Student: The target is a STAS domain-containing protein from Streptomyces, possibly just one domain of it, and the binder is a nanobody.

Target sequence: MTERPESSVSTRHDTAADLSVTHRGPVPVVAAAGSLDADNVDELQTALADACASGAAADPSAPFGPRVRTVLDLSGLHFADSSVLHVLLESQRQHRATGKQLVVCGPFRPVVHRLFDVTGTAEFFDLSEDLETALSAAR

Starting nanobody: QVQLQESGGGLVQPGGSLRLSCAASGSITDNHVVGWYRQAPGKQREPVAISIDETATGYAEPVKGRFTISRDNAQNKVYLQMNSLKPEDTAVYYCWLLDLDTEERSWGQGTQVTVSS

Structure prediction before any mutation:
């Protein structure tokens, strides 16, 4: 009769956010899936700060090209509360302070879309419908 | 229903400063998002600044670094400090409040800001 308590602890929780960072050419893409709230949103803040700090510099030989950007992909997010908005506003401020842009993309699930709409914050962010649009913004 | 009243608008020369005030008829708390929008003649109303609580603020790109939103919850006031004003800032400025519990939105009547030599 064994009742091994499981190794229930892992770096990736069943219902927590799953964050990944990839690159599409010079563009860092931070993707979040699952749930973001005050208990885990600091991980997102760290990922966005790192992406901002390590992103490519603007290319002076292409002065009319798109601004250097980080893309935050929220298409896999099933839940977000207002703590996410704090992180997004701070990250946007940090990006702008270094001449960079934060673009936030969907497709947003309805509860996430509603977070932006209900709080009146949608017009203060650079939102895109999907990742490919976010990567090609400024065209 | 919270009622909002703006004041502090007026005529100012380019490079000047103004401070707009917005008085709320009820308490402003951490459950309220507050902000400022503006509308120039012939244009759509556009965002200027937002404060989702005492520490998290956002600004539209054209005003970043020149405008500062703040709130005084004890006096039920919201402010917009506008520095380095340009003719392009000429507009009617509206205070705005959203109650997150009721999802009710309130707008002020607006105050005119004119930046002209």
């Amino acid at each position: 009769m064994t009742e091994r308590p499981e190794s229930s602890v892992s770096t990736r929780h069943d219902t927590a956010a799953d964050l990944s960072v990839t690159h599409r050419g010079p563009v860092p893409v931070v993707a979040a899936a699952g749930s973001l709230d005050a208990d885990n949103v600091d991980e997102l803040q760290t990922a966005l700060a790192d992406a901002c700090a390590s992103g490519a510099a603007a290319d002076p030989s292409a002065p009319f090209g798109p601004r250097v950007r980080t893309v935050l992909d929220l298409s896999g997010l099933h839940f977000a509360d207002s703590s996410v908005l704090h992180v997004l506003l701070e990250s946007q401020r940090q990006h702008r302070a270094t001449g960079k842009q934060l673009v936030v993309c969907g497709p947003f699930r309805p509860v996430v879309h509603r977070l932006f709409d209900v709080t009146g914050t949608a017009e203060f962010f650079d939102l895109s419908e999907d990742l490919e649009t976010a990567l090609s913004a400024a065209r | 229903q919270v009622q909002l009243q703006e004041s502090g608008g007026g005529l100012v020369q380019p490079g000047g400063s103004l401070r707009l005030s917005c008085a709320a008829s009820g308490s402003i708390t951490d459950n309220h998002v507050v902000g400022w929008y503006r509308q120039a003649p012939g244009k759509q109303r556009e965002p200027v600044a937002i404060s989702i609580d005492e520490t998290a603020t956002g600004y539209a790109e054209p005003v970043k670094g020149r405008f500062t939103i703040s709130r005084d919850n004890a006096q039920n006031k919201v402010y917009l400090q506008m520095n380095s004003l340009k003719p392009e800032d000429t507009a009617v400025y509206y205070c705005w409040l959203l109650d997150l519990d009721t999802e009710e939105r309130s707008w002020g009547q607006g105050t005119q800001v004119t930046v002209s030599s």

What is the site like?

Tutor: It is mostly helical. The target offers nonpolar L85, L89, V118 and F124 alongside H86, T119, G120 and T121, plus charged R67, R96, R114, D117 and E123. Numbering is sequential along each chain, with no antibody scheme. Every structure and effect here is computed, and none is measured. Each mutant is compared with the parent, the best design so far.

Student: What do G58H and Y59F do in the nanobody's CDR2?

Tutor: Their predicted effect is strongly negative. In the parent, G58 grazes target L89 and F124, and the backbone of Y59 hydrogen-bonds to target R96. The mutant cannot be placed reliably. Phenylalanine keeps the backbone groups, so crowding by histidine is a plausible cause, but the mutations are not separated.

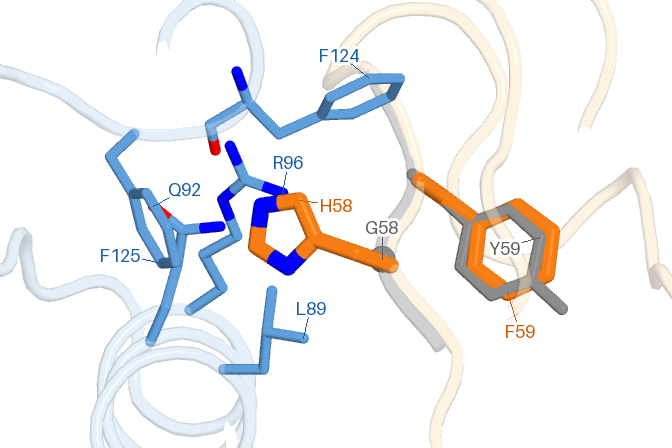
G58H and Y59F overlaid on the parent's pose near target L89, R96 and F124, with old side chains gray, new ones orange and target residues blue. Each close-up shows one of several predicted models, with close polar atoms joined by dashes; some don't hold up in repeat predictions, and the text doesn't count them.

Student: How about A56I with T57N?

Tutor: The pair has a large negative predicted effect. In CDR2, A56 rests against target H86 and T57 brushes target L89. No dependable pose remains after the change. A branched isoleucine may not fit where alanine's methyl group sits, though the asparagine could contribute.

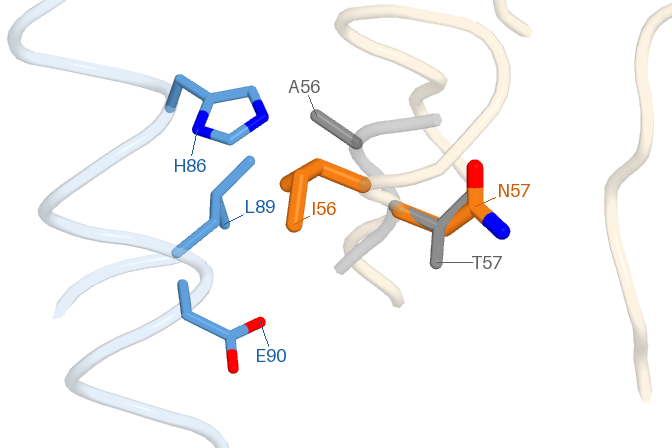
A56I and T57N beside target H86, L89 and E90.

Student: And I52F with D53S?

Tutor: The prediction is strongly negative. The parent's I52 nestles against target L85, L89 and T121, while D53 hydrogen-bonds to target H86. The mutant's placement is uncertain, so it is only an inference that the ring is too bulky or the serine too short.

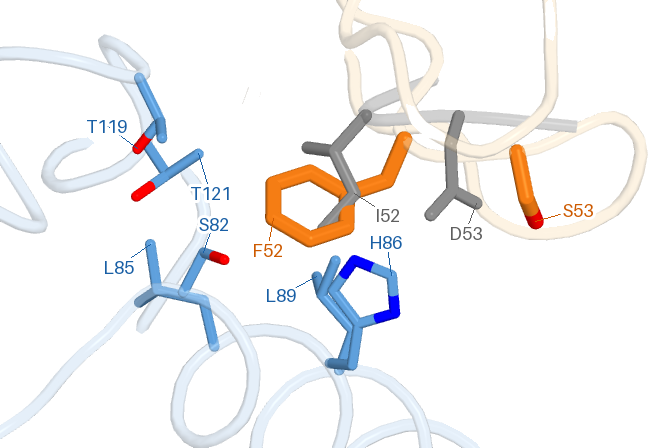
I52F and D53S with target L85, H86, L89 and T121.

Student: What happens with I52S and Y59R?

Tutor: A large negative effect is predicted, with no trustworthy pose. Serine removes most of the nonpolar surface that I52 lays against the target's leucines. Arginine puts a positive charge where the nanobody's backbone meets target R96, itself positive. Either could be responsible.

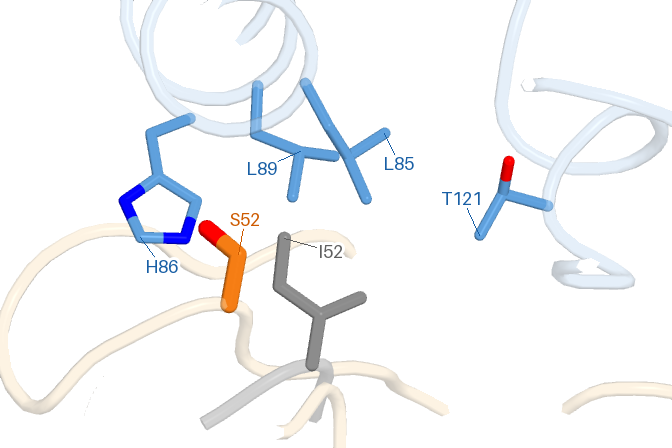
I52S facing target L85, H86, L89 and T121.

Student: What does I50P do alone?

Tutor: Its predicted effect is sharply negative. I50, in CDR2, lies against target T121 and F124, and the mutant finds no convincing position. Proline has a different shape and lacks a backbone NH, so it may disturb both that packing and the nanobody's own strand.

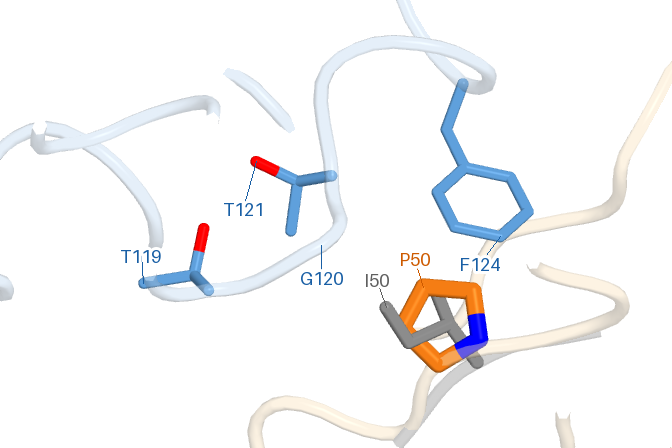
I50P near target T121 and F124.

Student: And D53T?

Tutor: The predicted effect is negative and large. D53 hydrogen-bonds to target H86 in the parent, and replacing it is enough to leave the whole pose uncertain. Threonine can form hydrogen bonds too, so the carboxylate's reach or charge probably matters.

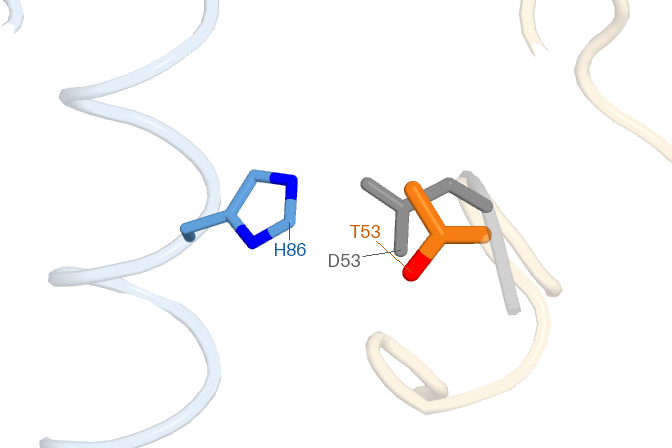
D53T overlaid on the parent's pose beside target H86.

Student: What about I52E together with R105I in CDR3?

Tutor: That comes out strongly negative in the prediction, without a reliable placement. Glutamate brings charge to the patch around target L85 and L89, where burying it would be costly. Isoleucine cannot reproduce the hydrogen bond from R105 to the backbone of target D117. Their separate shares are unknown.

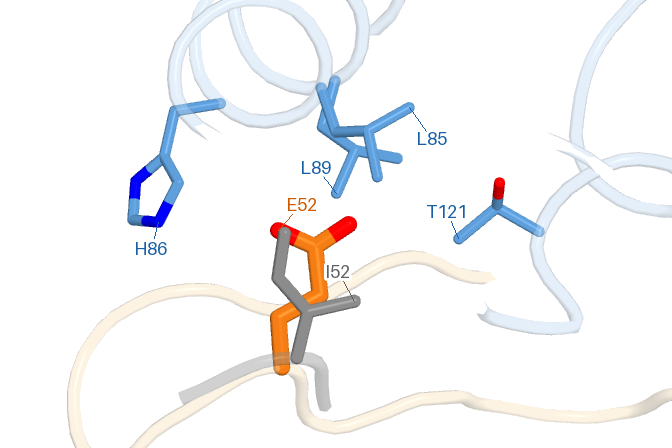
I52E overlaid on the parent's pose near target L85, L89 and T121.

Student: How do I52L and L100S fare?

Tutor: Their predicted effect is positive, and this mutant replaces the starting design as parent. L52 meets target L85, L89 and T121, as isoleucine does. In CDR3, L100's packing against target T119 gives way to a faint contact between S100 and target V118. Leucine's shape may suit position 52 better, but the contacts do not explain the gain.

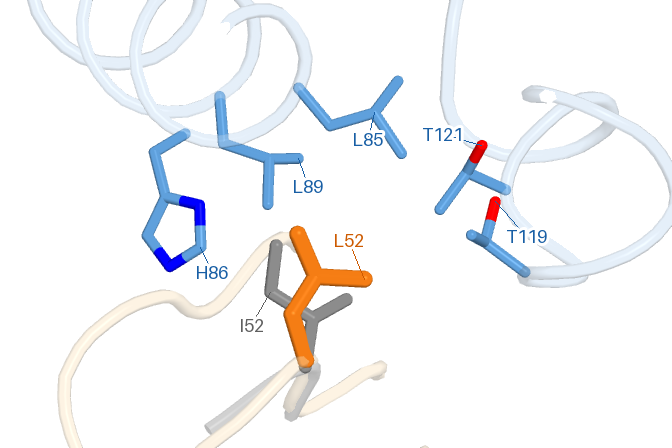
I52L among target L85, H86, L89 and T121.

Student: From that parent, what do L52W and W96E do?

Tutor: They have a strongly negative predicted effect, and no pose is dependable. Tryptophan may overfill the space L52 occupies against target L85, L89 and T121. W96, in CDR3, only skims target T119 and G120 in this parent, but exchanging its ring for a charge could also unsettle the nanobody.

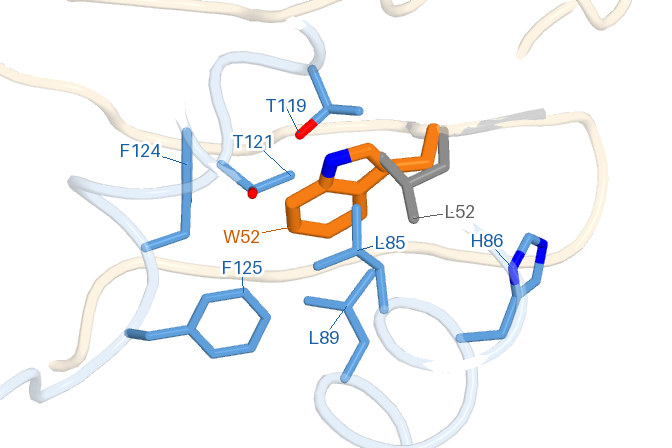
L52W overlaid on the parent's pose near target L85, L89, T121 and F124.

Student: And I50A with R105Q?

Tutor: Here the prediction is heavily negative, and the complex is poorly defined. Alanine probably falls short of target T121 and F124, which I50 reaches. Glutamine is shorter than arginine and uncharged, so it may miss the backbone of target D117.

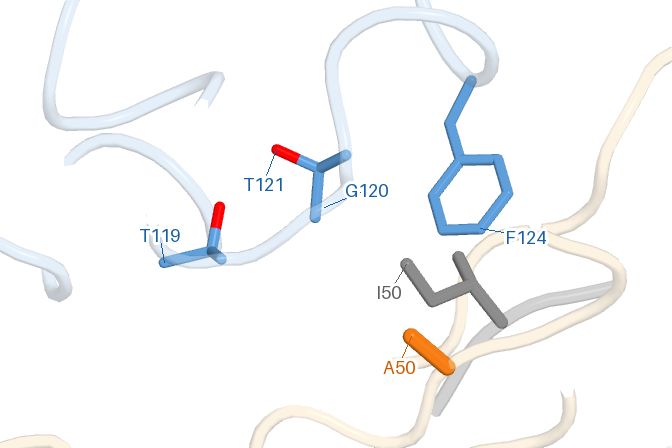
I50A opposite target T121 and F124.

Student: What does A56W do?

Tutor: It gives a large negative predicted effect. Where the parent has a methyl group against target H86, the mutant has a bulky indole and no credible pose. This single mutation supports the idea that room at position 56 is limited.

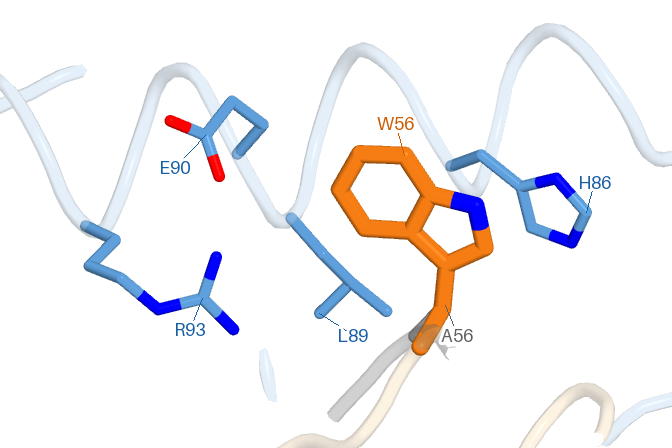
A56W with target H86, L89, E90 and R93.

Student: How about R105S?

Tutor: The predicted effect is strongly negative. The hydrogen bond to the backbone of target D117 disappears, and S105 makes no lasting contact. Nanobody K64 gains a hydrogen bond to the backbone of target R96, which does not compensate. Arginine's length or charge seems useful, so its loss may also hurt the mutants carrying R105I and R105Q.

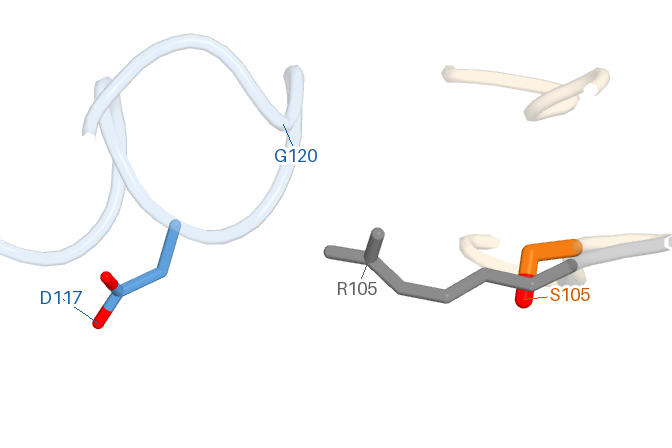
R105S near target D117 and G120.

Student: And L98N, in CDR3?

Tutor: A positive effect is predicted, so L98N joins I52L and L100S in the parent. L98 simply leans on target T119. N98 keeps that contact and hydrogen-bonds to the backbone of target V118 and T119, which suggests that this stretch offers polar groups an amide can satisfy. In the framework, Y37 gains packing against target F124, and E61 against target R96.

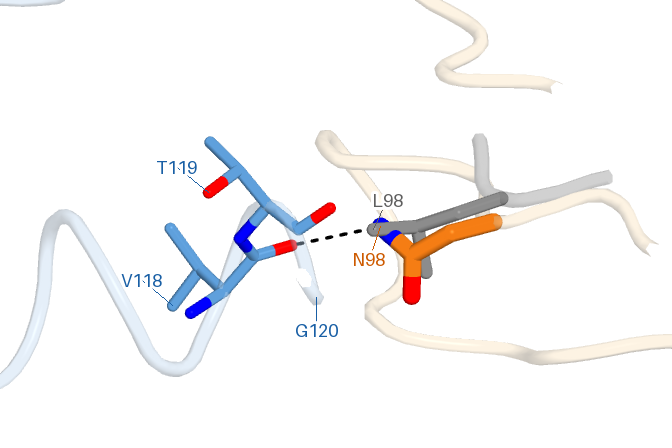
L98N beside target V118, T119 and G120.

Student: What comes of S100L with E104T?

Tutor: The predicted effect is positive, and both are carried forward. S100 only brushes target V118 and T119, whereas the restored leucine packs against them. Position 104 has no steady target contact as either residue. Better nonpolar coverage is the visible explanation, though removing the glutamate's charge could matter indirectly.

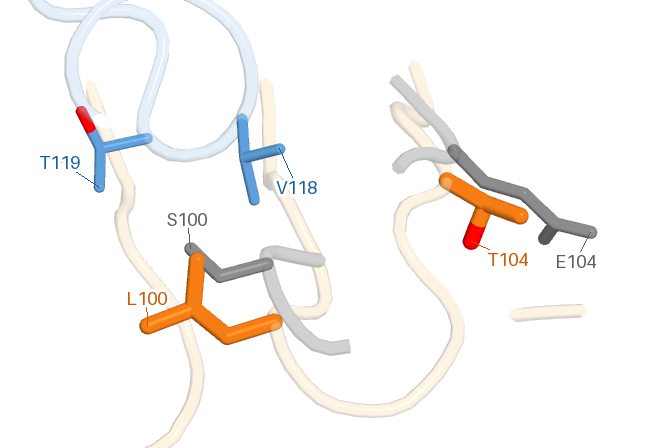
S100L and E104T with target V118 and T119.

Student: What about Y59Q and N98V?

Tutor: The predicted effect is roughly neutral, so the parent stays. Q59 keeps the backbone hydrogen bond to target R96, which needs no aromatic ring. V98 loses the hydrogen bonds to target V118 and T119 and merely grazes them, and V33 in CDR1 loses its packing on target T119. The contacts do not explain why these losses cost so little.

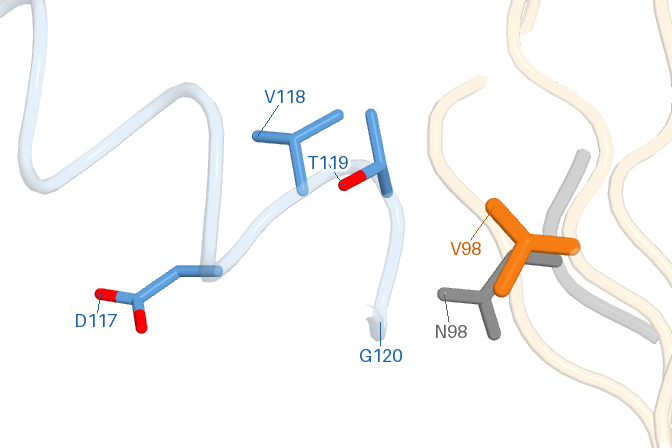
N98V near target V118 and T119.

Student: And I50A with A56S?

Tutor: This pair is strongly negative in the prediction and cannot be positioned with confidence. It trims the side chain covering target T121 and F124 and adds a hydroxyl beside target H86. Both mutants containing I50A fare badly, which casts suspicion on it, although neither isolates it.

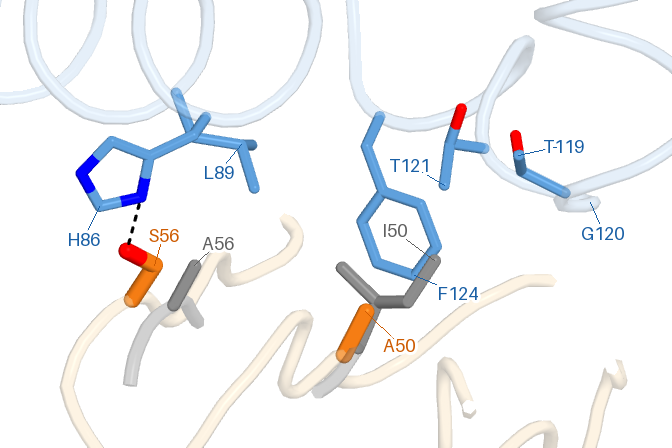
I50A and A56S with target H86, T121 and F124.

Student: How do D53S and N98L turn out?

Tutor: Their predicted effect is negative by a wide margin. S53 hardly reaches target H86, losing the hydrogen bond, and L98 packs against target V118 and T119 without bonding to their backbone. V33 also loses contact with target T119, and E61 its salt bridge to target R67. Each mutation probably contributes, given the results for D53T and L98N alone.

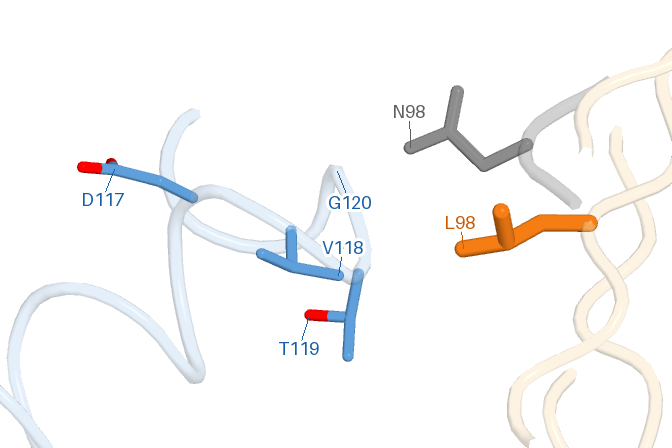
N98L beside target V118 and T119.

Student: Which design is best overall?

Tutor: The one carrying I52L, L98N and E104T, with position 100 back at leucine. Its predicted effect relative to the start is strongly positive, and its interface is modelled with confidence.

Final nanobody: QVQLQESGGGLVQPGGSLRLSCAASGSITDNHVVGWYRQAPGKQREPVAISLDETATGYAEPVKGRFTISRDNAQNKVYLQMNSLKPEDTAVYYCWLNDLDTETRSWGQGTQVTVSS

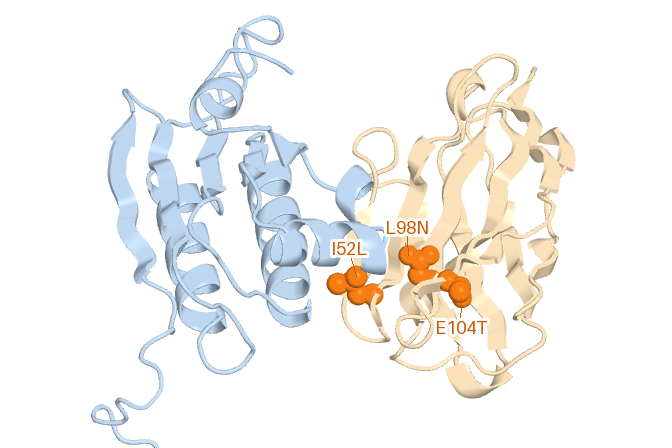
The final complex, with the target pale blue, the nanobody pale orange and side chains that differ from the start as orange spheres.

Student: So what does this target want from a binder?

Tutor: In CDR2, the predictions favor medium-sized aliphatic side chains: I50 against target T121 and F124, and L52 against target L85, H86 and L89. Beside target H86, they favor D53 for hydrogen bonding and a small A56. In CDR3, they favor N98 bonding to the backbone of target V118 and T119, with L100 covering those residues, although V98 is tolerated alongside Q59. R105 looks worth keeping, even though its bond to target D117 is not among the final contacts.

Around these, nanobody Y37 hydrogen-bonds to target E123, while E61 and E103 form salt bridges with target R67 and R114 respectively, but no mutant tests them. The predictions argue against proline at 50, threonine at 53, tryptophan at 56 and serine at 105. With less certainty, because the mutations come in pairs, they also discourage shrinking 50 or making 52 aromatic, polar or charged.